Client: What is the target, and how does the starting design sit on it?

The target, flagellar protein FliT from Burkholderiales: MTHSTHPNVIDYYEQIASKSGEMLLAAKAGDWDMLCQKENESANLIEQLRALGEQPVLNDTDRKRRLQLLKKILADDAQIRELTEPWVKQLQSMLHSSQNSRRLGAAYS

The starting design, a 77-residue minibinder: MEFFRILLSLLGNDPQVKKIIKVLFARIYRRVILLSLEYEQDGEFPEEIIDSIEELIEEYNEVSELSKKIKKKIKKQ

Co-folded model of the target and the binder:
Amino acid sequence: MTHSTHPNVIDYYEQIASKSGEMLLAAKAGDWDMLCQKENESANLIEQLRALGEQPVLNDTDRKRRLQLLKKILADDAQIRELTEPWVKQLQSMLHSSQNSRRLGAAYS
Amino acid sequence: MEFFRILLSLLGNDPQVKKIIKVLFARIYRRVILLSLEYEQDGEFPEEIIDSIEELIEEYNEVSELSKKIKKKIKKQ
């Protein structure tokens, strides 16, 4: 797309979507440090996007591109959740096991 | 050293478990911000992302329940 020398809304969405893809790759590789780093970078981009304040009305092409990028970000995050969900389930299981003492972790063998 | 083994031994008053919960909430919060920006621009959510919103709510409930249980363990200290 464009390589503008000034920030615009679509440029931010492009960068945030790129970071979501990088987070997914990190999750697939089991690289939690990289996942956390890319999450922080995405948060910074989102705060910069919010800091723009009032934004000009987007034309139809840019509105469609923004939605496309949002859908990509959400899809990548859903896959990241699939990869991190076993960790969440294991933590919940360990907390229940401390109450039930004999419960095995068979669900994650 | 396996991460799961470390996590198992440190449950309760574990700074690393707190960090994991914080990251899980941060991921949820960032998506809430993006969805809020979409709603402010269009006044509605496109049908294509409704399933994603429902999944986000489920994720929030799951992480919230986990966070509450961890807080109970910490108070027992």

Consultant: All structures here are computed, and every statement about binding is a prediction from a modeled interface, not a measurement. The binder's second helix lies along the target's helices, setting L34 among the target's Y13, I16, I46, L70 and I73. Binder R27 and R31 pair with target D77, and binder R30 with target E39. The first helix touches the target's W87 and M94, while the third runs from its L74 to S98.

Client: What does the first trial, R30K with L35S, do?

Consultant: It comes out far behind the start in the prediction. Binder R30 pairs with target E39 and hydrogen-bonds to its backbone, while binder L35 only grazes target L70 and L74. Lysine offers fewer hydrogen bonds and serine less nonpolar surface, but the variant has no reliable pose, and neither mutation can be singled out.

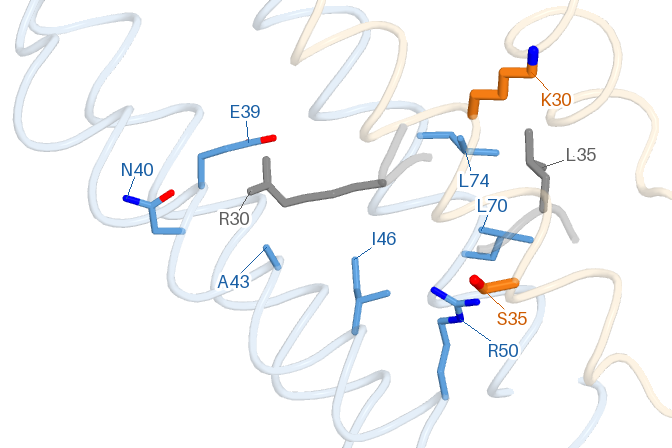
R30K and L35S overlaid on the earlier pose near target E39, I46 and L74, with old side chains gray, new ones orange and target residues blue. Only one of the repeated predictions is pictured each time, with dashes for its possible hydrogen bonds; the discussion ignores those that don't recur across predictions.

Client: And E59Q?

Consultant: This falls far behind in the prediction, with no dependable pose. Binder E59, on the third helix, rests against target R81. Glutamine is similar in size but neutral, so negative charge beside that arginine may matter.

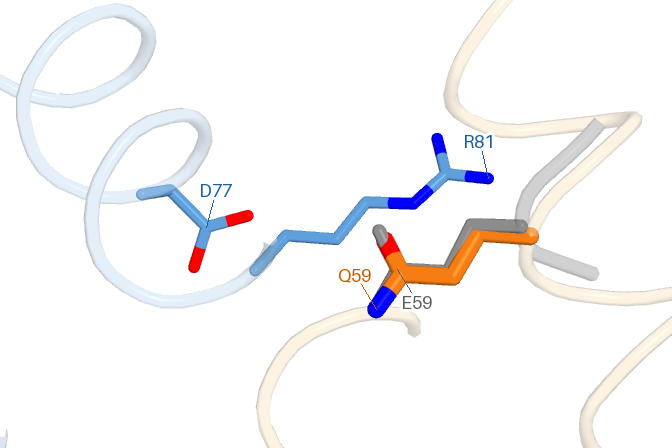
E59Q with target D77 and R81.

Client: What about P46W with E59W?

Consultant: The prediction puts the pair far behind. In the starting design, loop residue P46 touches target L67, and E59 lies against target R81. The tryptophans add bulk and remove a charge, but without a trustworthy pose their effects cannot be separated.

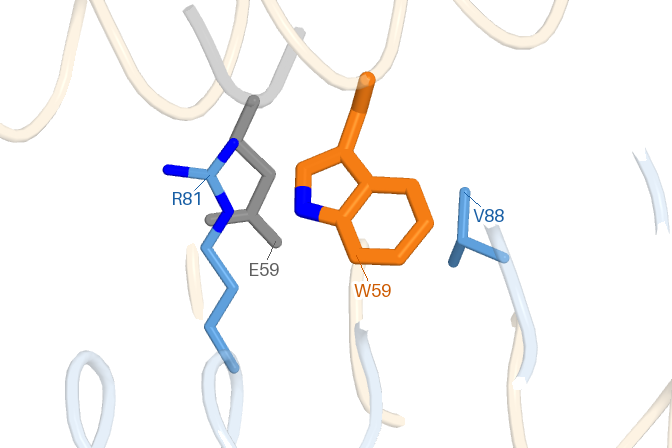
E59W overlaid on the earlier pose near target R81 and V88.

Client: How does L8V fare?

Consultant: It comes out level and is not kept. Either side chain on the first helix touches target M94, so a smaller nonpolar residue seems sufficient.

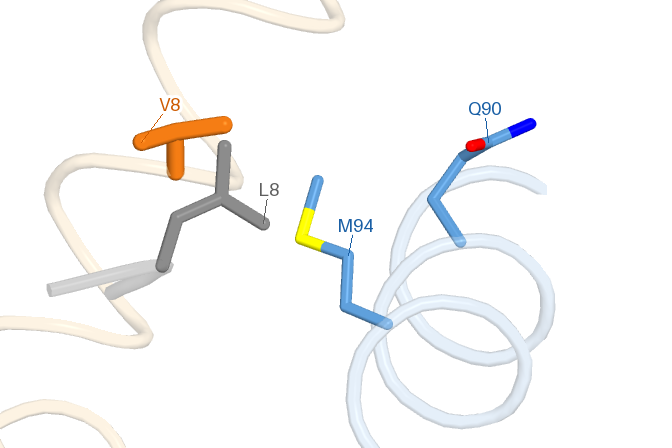
L8V with target Q90 and M94.

Client: And V23F?

Consultant: It comes out ahead in the prediction and becomes the current lead. On the second helix, valine reaches only target C36, whereas phenylalanine also meets target W32, L35 and E39. Covering more of this partly nonpolar patch probably outweighs a lost salt bridge between binder E62 and target K89.

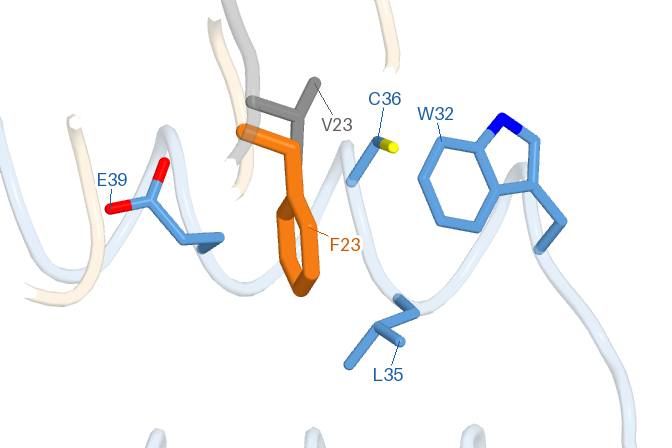
V23F with target W32, L35, C36 and E39.

Client: What happens with E62R?

Consultant: It lands behind the current lead in the prediction. Binder E62 pairs with target R81 but sits near the like-charged target E85. Arginine reverses this, pairing with E85 and facing R81, while binder E59 ends up near target D77. Complementing R81 appears to be the better bargain.

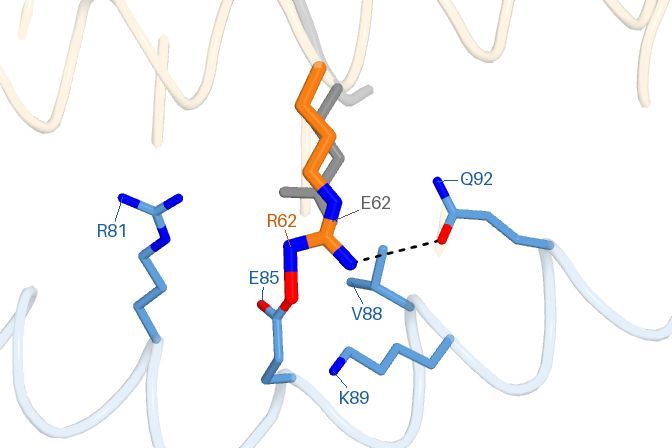
E62R with target R81, E85 and K89.

Client: And S52G?

Consultant: The prediction places it behind. Serine on the third helix touches target L74, and glycine has no lasting contact. Glycine also tends to destabilize helices, which may contribute.

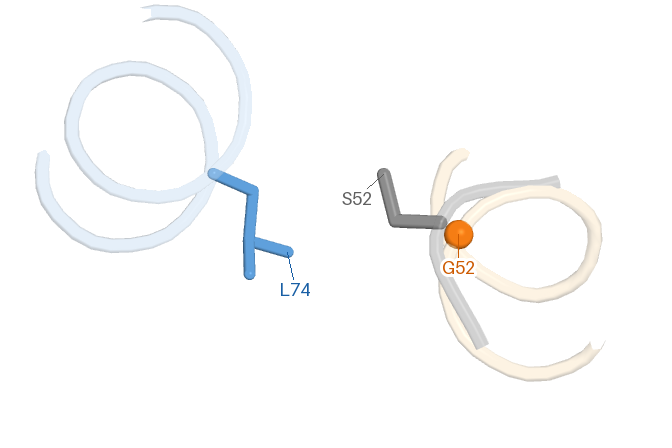
S52G with target L74.

Client: What does I20F do?

Consultant: It comes out ahead in the prediction and joins V23F in the current lead. Isoleucine on the second helix touches target W32; phenylalanine keeps that contact and extends to target V88 and L91, plausibly burying more nonpolar surface. Binder E62 also regains its salt bridge to target K89.

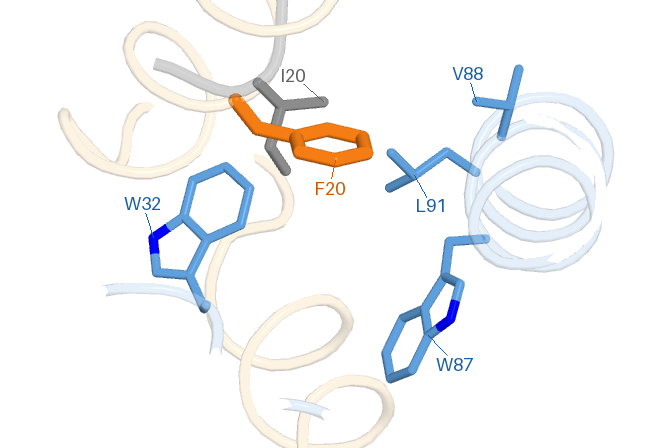
I20F with target W32, W87, V88 and L91.

Client: How about F23L with L24Y?

Consultant: Together they come out behind in the prediction. Leucine at 23 keeps target L35 and E39 but loses W32, while tyrosine at 24 touches target V88 just as leucine does. Binder F3 and F4 also lose target W87. Poorer coverage of the tryptophans may outweigh new salt bridges to target D33 and R81, though neither mutation is isolated.

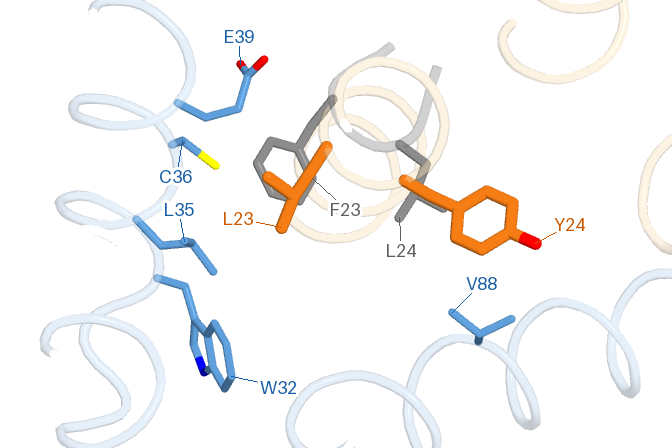
F23L and L24Y with target W32, L35, E39 and V88.

Client: And K19R with D42E?

Consultant: This pair moves ahead in the prediction, and both mutations enter the current lead. Binder K19 only brushes target W32, whereas arginine lies against it and pairs with target D33. At the other end of the second helix, D42 pairs with target R66 in the preceding design, and the longer glutamate reaches R63 too. Binder L11 loses target L91. Either mutation could account for the gain.

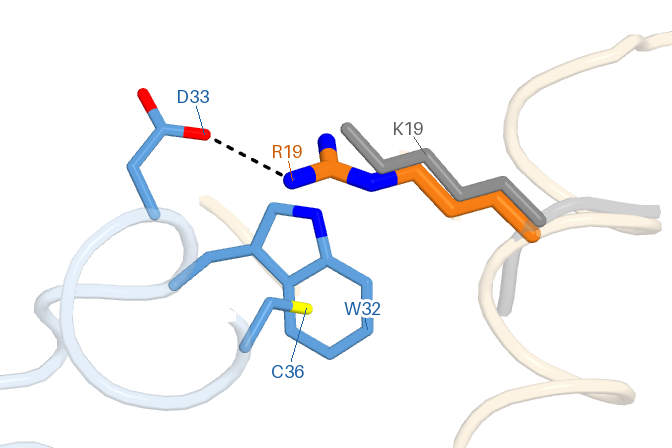
K19R with target W32, D33 and C36.

Client: What about I70L?

Consultant: The prediction is essentially unchanged, so I70 stays. Isoleucine on the third helix rests on target L91 and L95, while leucine merely skims L95. That packing seems to have some slack.

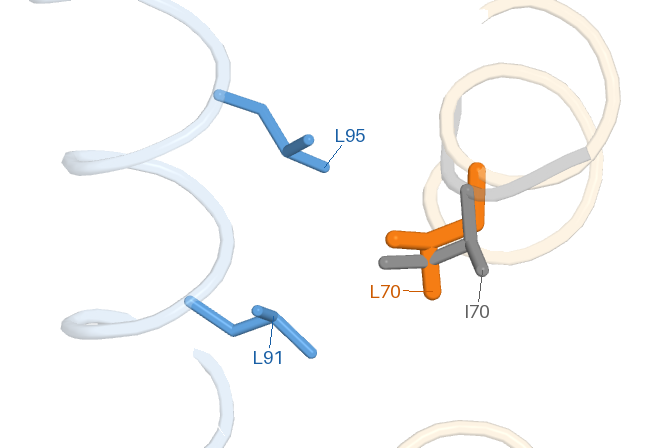
I70L with target L91 and L95.

Client: And L34E?

Consultant: It comes out far behind in the prediction, with no credible pose. Binder L34 occupies the nonpolar pocket of target Y13, I16, I46, L70 and I73. Glutamate would bury a charge there without a partner, a likely cause of the drop.

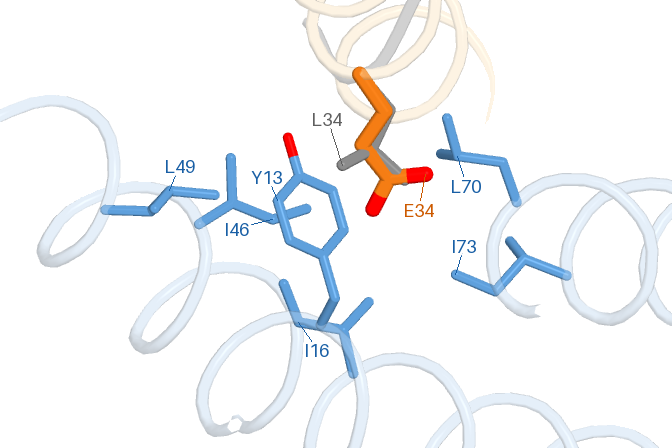
L34E with target Y13, I16, I46, L70 and I73.

Client: How do R31K and I33T fare together?

Consultant: They come out even with the current lead and are not carried forward. Lysine preserves arginine's packing on target L74 and its salt bridge to D77. Threonine keeps target I46 but gives up isoleucine's contact with R50. Binder R27 loses its hydrogen bond to the target's D77 backbone, though it now touches R81.

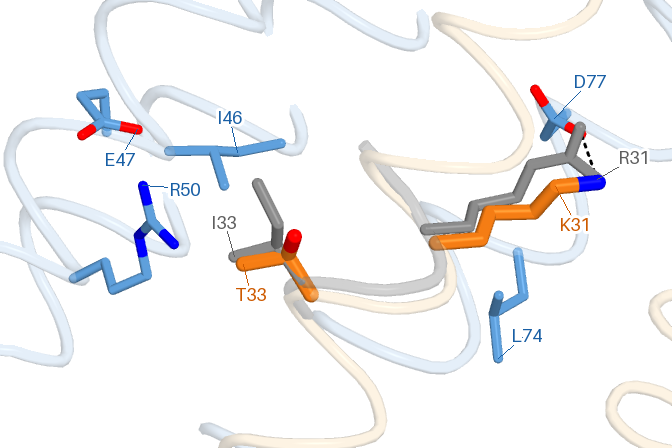
R31K and I33T with target I46, R50, L74 and D77.

Client: And M1Q?

Consultant: It makes no real difference to the prediction, and M1 stays. The binder's terminal methionine touches target W87, while glutamine finds no stable partner, and binder F3 loses target W32. These contacts at the tip look dispensable.

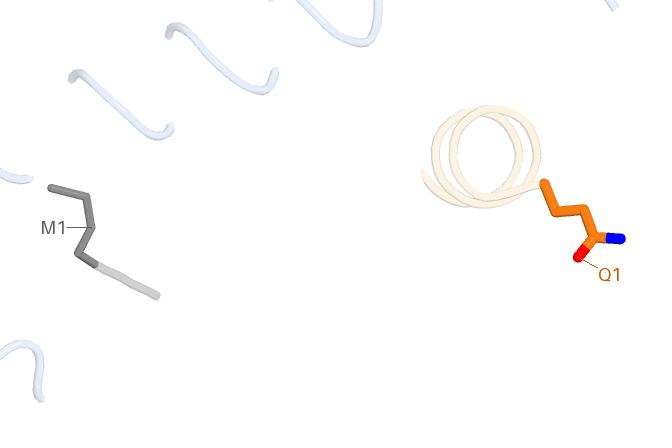
M1Q, with the old binder overlaid on the new pose and no target residue close enough to draw.

Client: What does R31K do alone?

Consultant: It also ties with the current lead, which keeps R31. Lysine again holds target L74 and D77, suggesting either long, positive side chain serves. Nearby contacts shift, with binder R30 gaining a hydrogen bond to target S42 and binder S52 losing target L74.

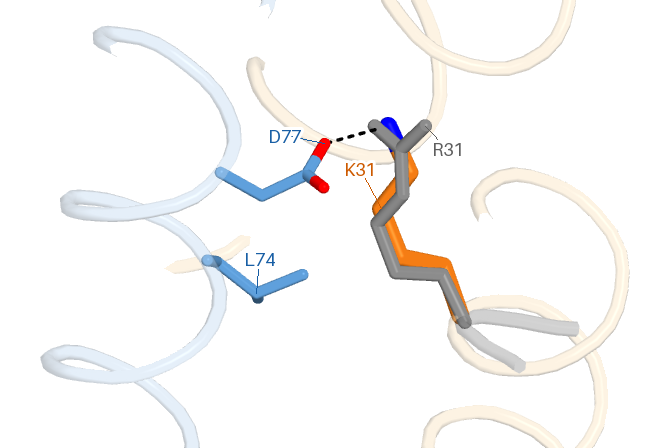
R31K with target L74 and D77.

Client: And K76S?

Consultant: The prediction stays about level, so K76 remains. This lysine near the binder's end touches the like-charged target R102. Serine removes both the contact and the repulsion, which may offset each other. Binder E48 also gains a salt bridge to target K71.

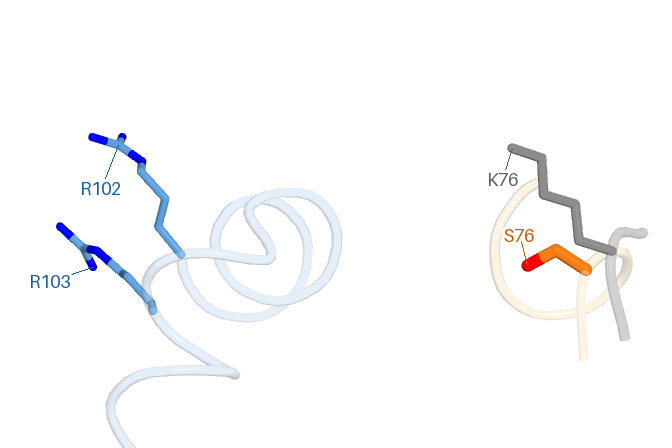
K76S with target R102 and R103.

Client: What about E59S with E62D?

Consultant: That variant drops far behind in the prediction. Serine hydrogen-bonds to target R81, where E59 packs, but carries no charge. The shorter aspartate loses E62's salt bridges to target R81 and K89 and its contact with V88, yet remains near target E85. Binder R27 also loses target I80. Weaker charge pairing around R81 would fit the E59Q result, although here both mutations may contribute.

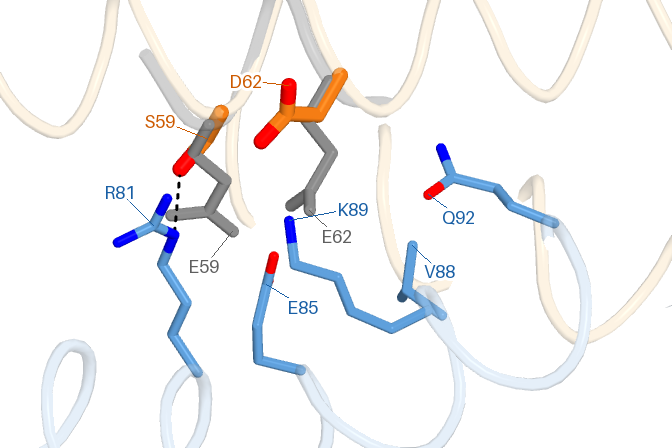
E59S and E62D with target R81, E85, V88 and K89.

Client: And L7F?

Consultant: It comes out neither ahead nor behind and is not kept. In the current lead, L7 on the first helix has no persistent target contact. Phenylalanine reaches target W87, but the contacts do not explain why that brings no gain.

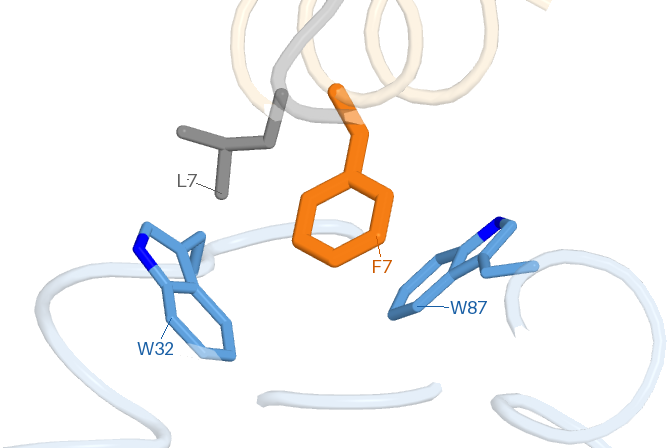
L7F with target W32 and W87.

Client: Which design is best overall?

Consultant: The one carrying K19R, I20F, V23F and D42E. It comes out far ahead of the start in the prediction, with a confidently modeled interface.

Its sequence: MEFFRILLSLLGNDPQVKRFIKFLFARIYRRVILLSLEYEQEGEFPEEIIDSIEELIEEYNEVSELSKKIKKKIKKQ

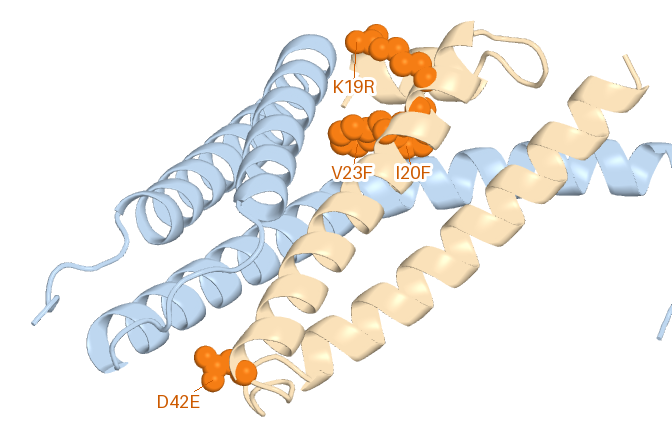
The final complex, with the target pale blue, the binder pale orange and side chains that differ from the start as orange spheres.

Client: So what does this target want from a binder?

Consultant: The predictions favor a nonpolar anchor, leucine at binder position 34, in the pocket around the target's Y13, I46 and I73. They also favor phenylalanines at binder positions 20 and 23, on either side of the second helix's contact with target W32, reaching toward V88 and L35 respectively.

Around that packing, they favor complementary charges: binder glutamates at 59 and 62 near target R81, and arginine or lysine at 31 facing target D77. Binder R19 by target D33 and binder E42 by target R63 and R66 are favored as a pair. Binder R27 and R30 also meet the target's acidic D77 and E39 region, though neither is tested alone. Binder positions 1, 7, 8, 70 and 76 tolerate the substitutions tried.

The predictions argue against a charge in the position 34 pocket, removing the charge at 59, reversing it at 62, or placing glycine at 52.